# Designing a helical binder for a bacterial glycogen-binding domain

A phenylalanine on a surface loop marks this site on a bacterial AMP-activated protein kinase glycogen-binding domain-containing protein. Two tryptophans, a lysine and a loop rich in proline and glycine also formed part of the surface facing a 90-residue minibinder.

Target sequence: MSSCLLWDVLKDRYIPYEVVGKDPETGKLIVRFTFDRPSATTVHLAGQFNNWTAPPSQGTPGTDNVPIEMKKDPKTGYWTVEWKIKPGRWQYKYVIDGGVVWSEDQANPLKENDGFGGYNSVAILSE

Starting binder: SRAEDREFIELLLDALIYPPLPDELMEKFLDHINIDVYRQYWARGAYLAVELAKARAAGDEAGAREFSRRLERLKRRARRHVERDVAAVQ

Predicted complex (target, then binder):
Amino acid sequence: MSSCLLWDVLKDRYIPYEVVGKDPETGKLIVRFTFDRPSATTVHLAGQFNNWTAPPSQGTPGTDNVPIEMKKDPKTGYWTVEWKIKPGRWQYKYVIDGGVVWSEDQANPLKENDGFGGYNSVAILSE
Amino acid sequence: SRAEDREFIELLLDALIYPPLPDELMEKFLDHINIDVYRQYWARGAYLAVELAKARAAGDEAGAREFSRRLERLKRRARRHVERDVAAVQ
């Protein structure tokens, strides 16, 4: 096992979501999401905080209804984004390759039924 | 917001070719539903509609048939969900 320790540690060690700051003007939290999907070409974050907006959606009524594009670190394959979200309990998913797959967060044990036979992940955001 | 949710549901029902709900029924519907399910029907439907359009533009007849089938199945499932939620509040 020791000869494989680096591979195991690098692959299994990241925080799925983390409050990294606060916008003092709005009171929204700056939240960093991290998702391990190295084979994906694109990843977007979708959830209650943006009314599940993802490409190719042109949006429905609402100022929060914008796609949340993530960026991939080519060295780790981790996708990340920082987004401003009010404190609270929020359901979310990752949207892979423009909608080919909608995936729960495999690193987050909190989840709720999504009404499609699967699960939405749950982020609890507090100061 | 409630206003945003109502406006979204109106768009969704129109896309599903479902009759508009009278105001009182709409308010009961909005109080009852899991809006997140309907939001995800919309997003998944948008994906399939765009993929269908792309397949047709490329002359990919097999792809167009498959995306059309998936889109119609999703629409039928969404309409049944609307019917169930409407019935629950009448």

The binder's third helix lay against the target's W52, W102 and F116, while its first helix touched the target loop from T60 to G62. Each variant was compared with the parent sequence, the best design up to that point. All structures and effects were computed, and none was confirmed by experiment.

## Q40→L

Binder Q40, in the third helix, lay against the target's W52 and F116 and hydrogen-bonded to its K93. With leucine there, the design was predicted to bind far worse and had no reliable placement. Leucine suits aromatic neighbours but cannot accept a hydrogen bond, so it probably left the lysine without a partner.

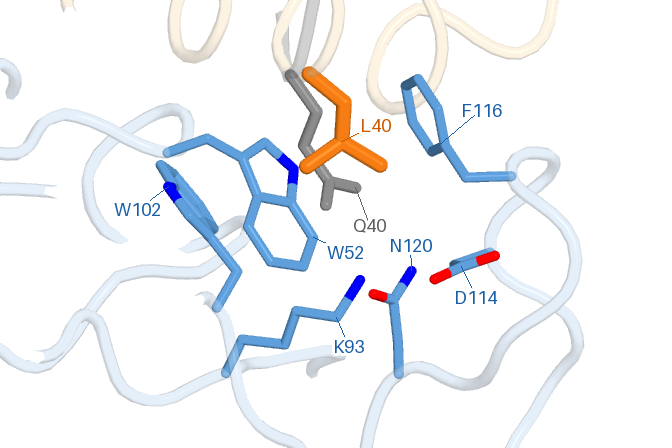
Q40→L laid onto the parent's pose near target W52, K93 and F116, with the old side chain gray, the new one orange and target residues blue. Throughout, dashed lines are the polar contacts of just the one model drawn; the text counts only contacts that most of the models share.

## V37→K/V50→H

Toward opposite ends of the third helix, V37 touched target F116 and V50 touched target P56. The pair of edits was predicted to impair binding. Both contacts survived, and K37 added a hydrogen bond to the backbone of target G115, so the contacts did not explain the decline.

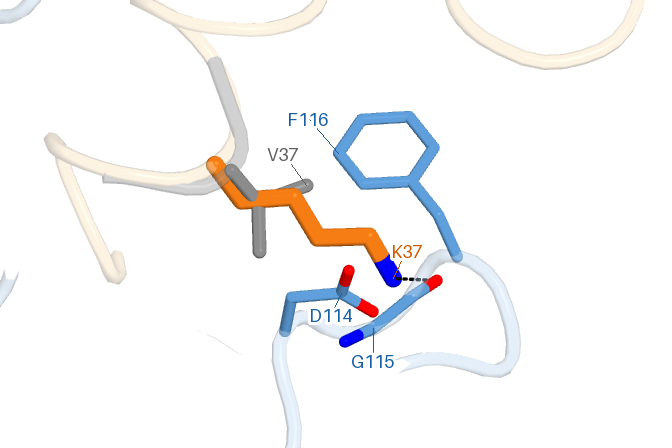
V37→K beside target D114, G115 and F116.

## V37→K/A43→S/R73→E

Besides V37 on target F116, this variant changed A43, which rested on target W102, and R73, a fourth-helix residue with no lasting target contact. By the model, it was less likely to bind. K37 touched target G115 and F116, while S43 and binder W42 gained hydrogen bonds to the target's W52 backbone and S57, respectively. Extra hydrogen bonds may not repay the cost of taking polar groups out of water.

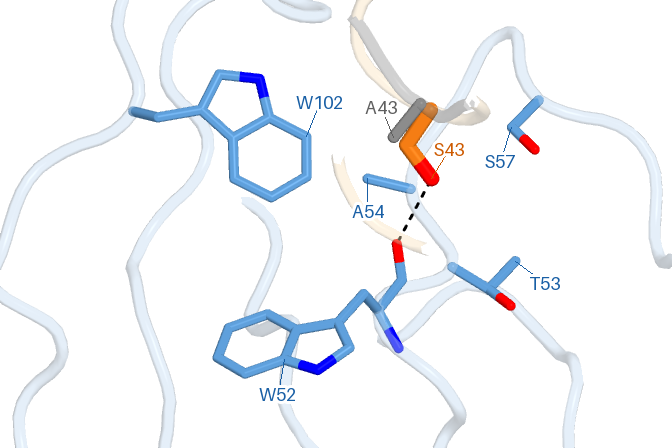
A43→S among target W52, S57 and W102.

## R44→Y/R77→L

Both arginines touched target F116. R44 also sat near the like charge of target K93, and R77, from the fourth helix, hydrogen-bonded to the target's G115 backbone. Predicted binding was much worse, with no dependable pose. Changing two neighbours of F116 at once may have unsettled that side of the interface.

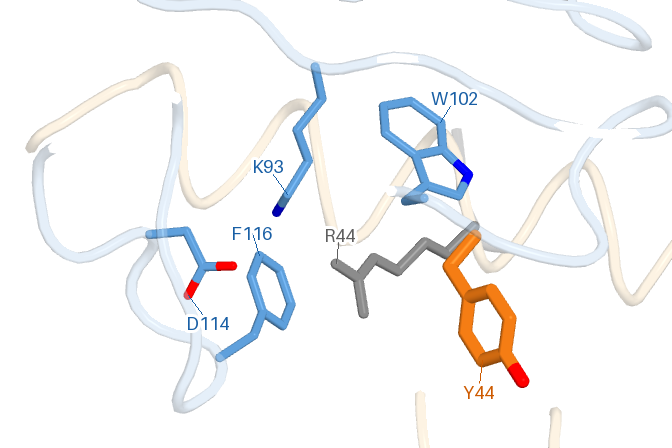
R44→Y laid onto the parent's pose near target K93, W102 and F116.

## V50→H/R77→L

Here the residues replaced were V50, on target P56, and R77, on target G115 and F116. This variant was predicted to bind better and became the parent sequence. H50 stayed on P56, whereas L77 made no regular contact with the target. A histidine ring can lie flat against proline, which may have helped, though neither edit was isolated here.

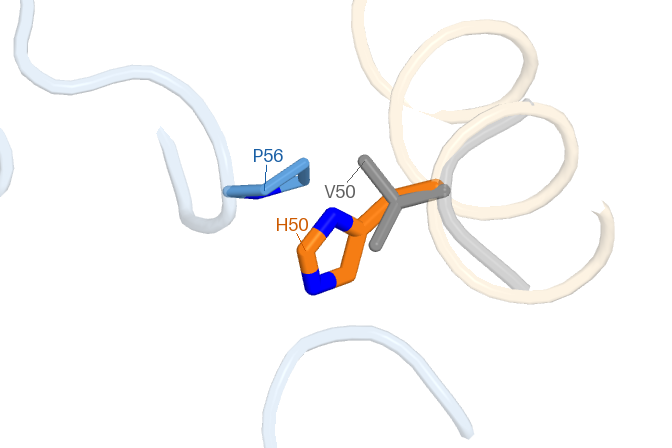
V50→H against target P56.

## A43→S/S68→A

A43 sat against target W102, and S68, in the fourth helix, had no persistent target contact. The model made this variant less likely to bind. S43 again hydrogen-bonded to the target's W52 backbone, and A68 stayed clear of the interface. Binder Q40 lost its bond to target K93, a possible cause of the drop.

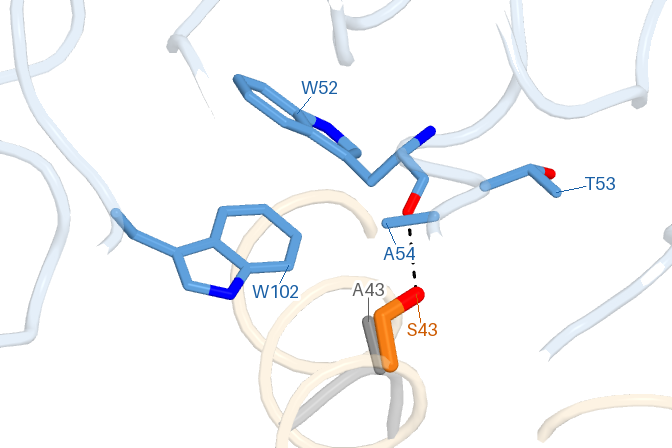
A43→S between target W52 and W102.

## A43→I

Alanine's methyl group was all that position 43 presented to target W102. Isoleucine was predicted to impair binding severely, and the binder could not be placed with confidence. The branched side chain probably needed more room than the target allowed.

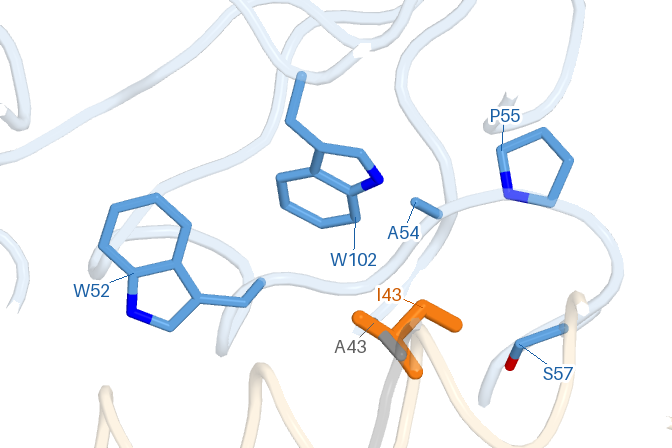
A43→I laid onto the parent's pose near target W52, A54 and W102.

## A43→S

This edit alone added a hydroxyl to the alanine facing target W102. The variant was predicted to bind worse, although serine kept that contact and hydrogen-bonded to the target's W52 backbone. Serine evidently fitted, but in this parent its new bond may not have offset the cost of burying the hydroxyl.

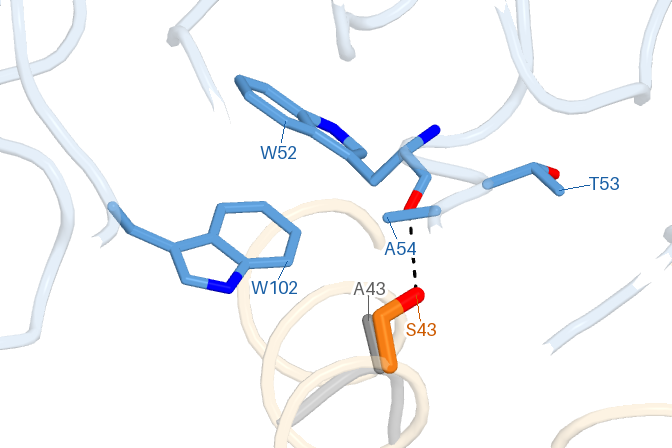
A43→S with target W52, T53, A54 and W102.

## V37→K/A43→R

Two small nonpolar residues, V37 on target F116 and A43 on target W102, gave way to long, positively charged ones. The result was far less likely to bind, by the model, and yielded no trustworthy pose. Crowding by arginine would agree with the isoleucine result, although lysine may have contributed.

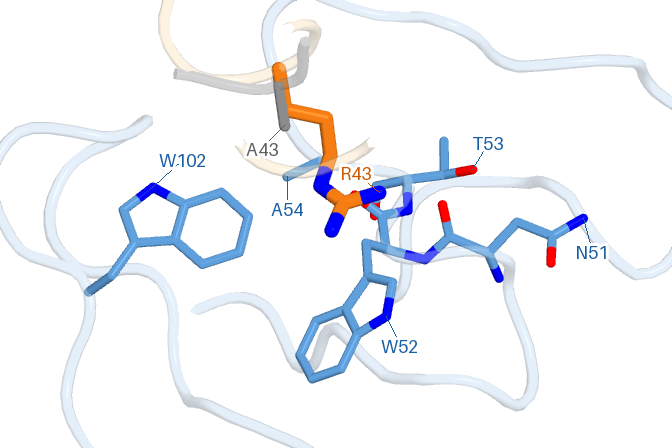
A43→R laid onto the parent's pose near target N51, W52 and W102.

## D36→E/V37→L

D36, in the third helix, touched and hydrogen-bonded to target Q48 and W52, while V37 met target F116. Lengthening both by one carbon was predicted to impair binding greatly, leaving the pose uncertain. The chemistry was conserved, so reach was the likely problem: glutamate may overshoot aspartate's partners, or leucine may crowd the ring.

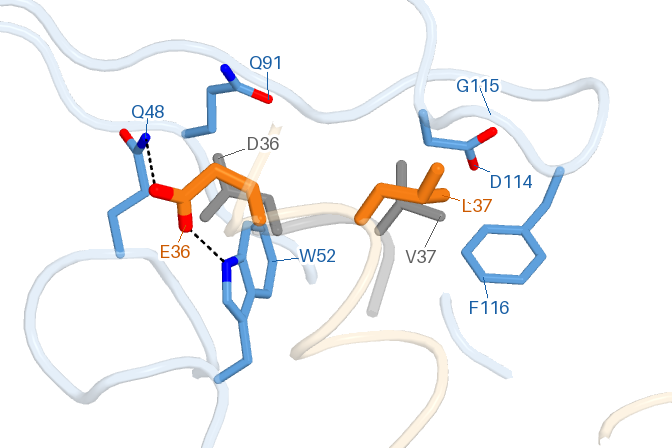
D36→E/V37→L near target Q48, W52 and F116.

## V37→K

The valine against target F116 was now changed by itself. The design was predicted to bind worse. K37 touched target G115 and F116 and hydrogen-bonded to the G115 backbone, and the first helix gained contacts with target T60 to G62. However, binder Q40 lost its bond to target K93. A compact nonpolar group seemed to suit this position better than a flexible, charged one.

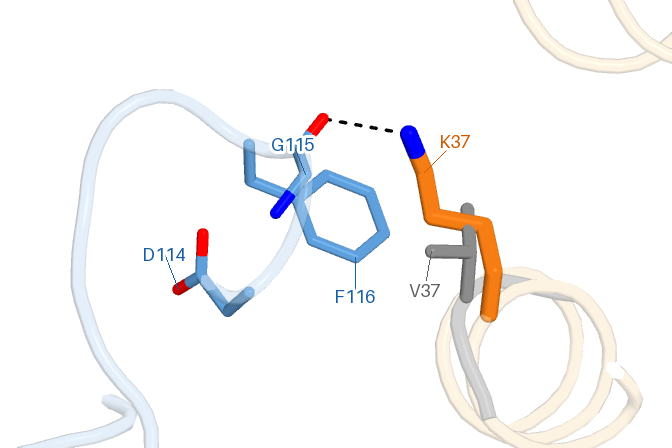
V37→K on its own beside target G115 and F116.

## R39→H/Q40→W/Y47→V

Along the third helix, R39 touched target N51 and W52, Q40 bridged target W52, F116 and K93, and Y47 covered target G98, G99 and V100. Replacing all three made binding much less likely, by the model, with no credible pose. Tryptophan may have crowded the centre, and valine could hardly cover the flat glycine surface as tyrosine had, but the effects could not be separated.

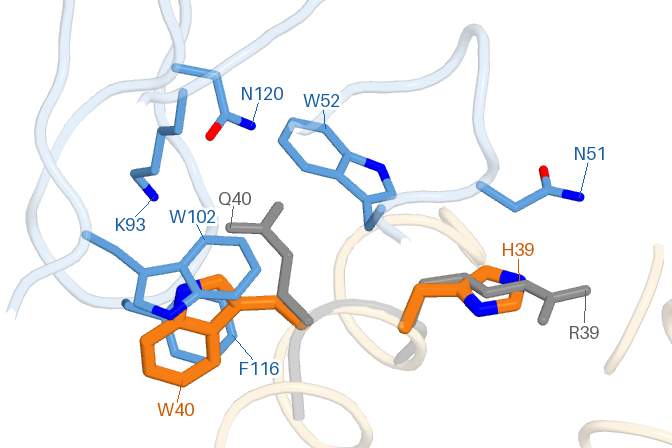
R39→H/Q40→W laid onto the parent's pose near target N51, W52, K93 and F116.

## I17→D/A43→S/R73→E

Of these residues only A43, on target W102, had a steady part in the interface; I17 lay in a binder loop and R73 in the fourth helix. Together the edits were predicted to improve binding, and all three entered the parent sequence.

S43 made its usual bond to the target's W52 backbone, and binder E4 and E7 gained contacts in the target's P61–G62 stretch. D17 and E73 stayed off the target. Since serine alone had been unfavorable, one or both acidic residues probably helped indirectly, perhaps through the binder's fold or overall charge.

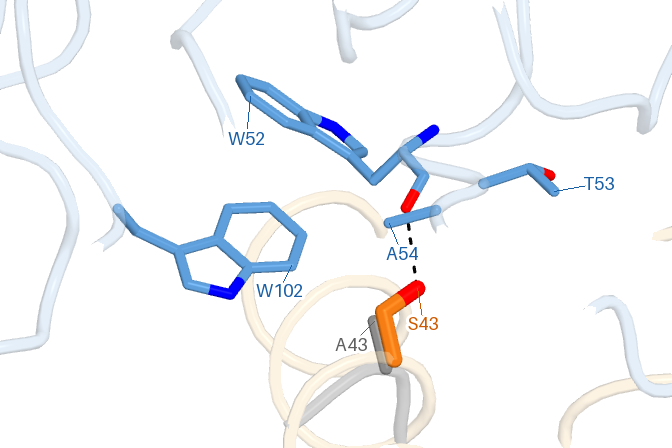
A43→S near target W52, A54 and W102.

## L77→R

L77 had no consistent target contact, and this edit restored the original arginine. Predicted binding was essentially unchanged, so leucine stayed. R77 touched target F116 and hydrogen-bonded to its backbone, apparently to no net benefit. This hinted that H50 had supplied the gain from V50→H/R77→L, although the background had since changed.

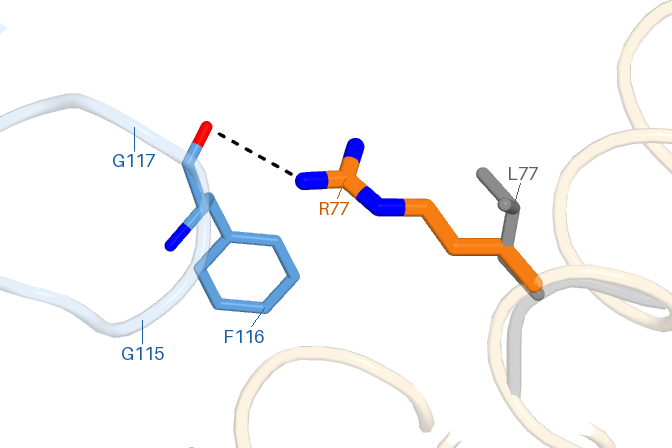
L77→R beside target G115, F116 and G117.

## E4→N/S43→E

E4, in the first helix, touched target P61 and G62, while S43 met target W102 and the W52 backbone. This variant was predicted to bind far worse. E43 touched target T53 and W102 and hydrogen-bonded to S57 and the A54 backbone, but the pose shifted. N4 and binder E7, F8 and L11 all lost hold of the target loop. Making room for glutamate may have pulled the first helix away, though the edit at position 4 could share the blame.

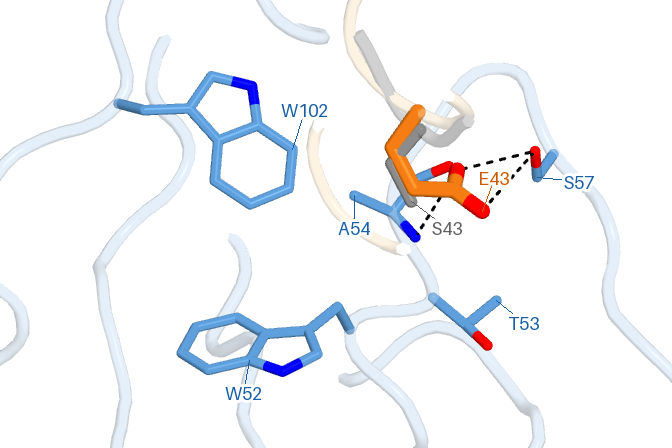
S43→E among target T53, A54, S57 and W102.

## Y41→M

Y41, in the third helix, leaned on target F116. Methionine made the design more likely to bind, by the model, and was carried forward. M41 kept the contact, while binder R39 lost hydrogen bonds to target T60 and the P61 backbone. A flexible nonpolar chain may fit around the phenylalanine more easily than a rigid ring.

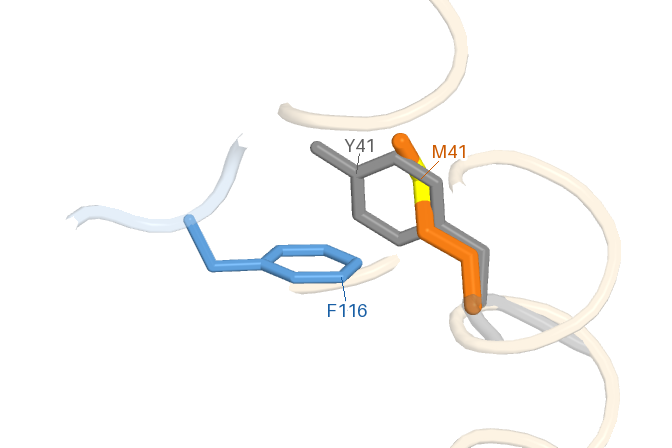
Y41→M against target F116.

## R44→Y

In this parent, R44 rested on target W102, still close to the positive charge of target K93. The variant was predicted to bind about as well, and arginine was retained. Y44 only grazed target G99 and W102, so any relief from repulsion may have been cancelled by looser packing.

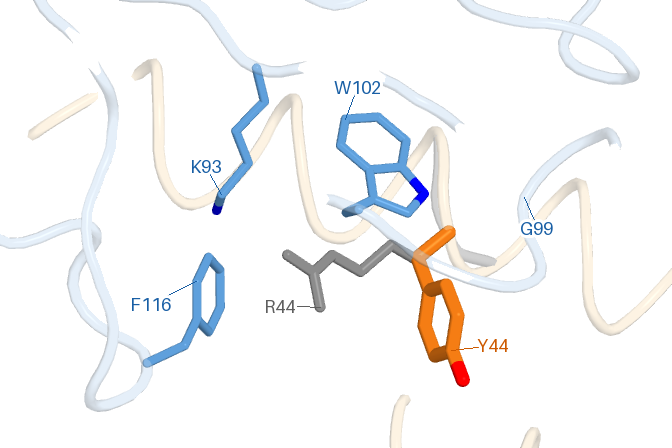
R44→Y near target K93, G99 and W102.

## L11→V/D36→V/Q40→L

L11, in the first helix, touched target P61; D36 hydrogen-bonded to target Q48 and W52, and Q40 to target K93. These edits were predicted to impair binding drastically, and no convincing pose emerged. The loss of hydrogen-bonding groups at 36 and 40 was the likely cause, particularly as Q40→L had been so damaging alone.

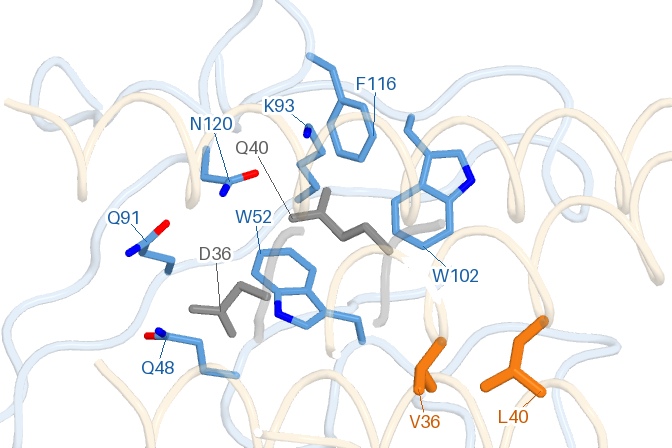
D36→V/Q40→L laid onto the parent's pose near target Q48, W52 and K93.

## What the target wants from a binder

The best design carried I17→D/Y41→M/A43→S/V50→H/R73→E/R77→L. It had a confidently modelled interface and was predicted to bind far better than the start.

Final binder: SRAEDREFIELLLDALDYPPLPDELMEKFLDHINIDVYRQMWSRGAYLAHELAKARAAGDEAGAREFSRRLEELKRLARRHVERDVAAVQ

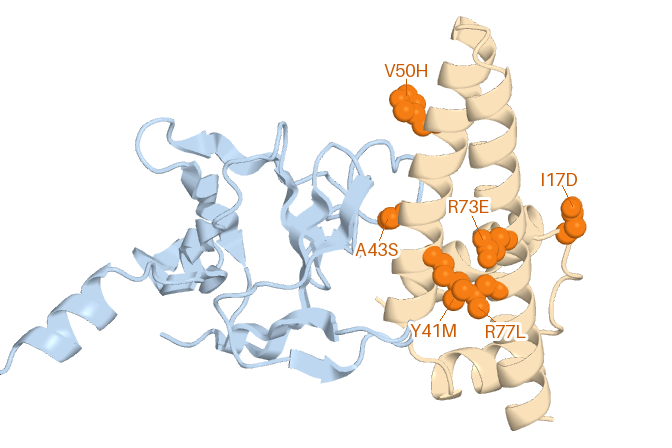
The final complex, with the target pale blue, the binder pale orange and side chains that differ from the start as orange spheres.

The predictions favored a third helix that fitted precise polar groups among the target's aromatic rings. Binder Q40, paired with target K93, had the clearest support. D36, bonded to target Q48 and W52, also appeared important, though it was never changed alone. Around target F116, the model preferred nonpolar side chains, with valine at 37 and methionine at 41. Position 43, against target W102, called for a small residue: alanine, or serine in the company of D17 and E73.

Farther out, the favored design placed Y47 over target G98 to V100, H50 on target P56 and the first helix along target T60 to G62, although these contributions were not isolated. Positions 44 and 77 each tolerated a single swap in later parents.

The predictions argued against leucine at 40, lysine at 37, bulk at 43 and lengthening 36 and 37 together. An added hydrogen bond was no guarantee of better predicted binding, and preserving the existing fit appeared to matter more.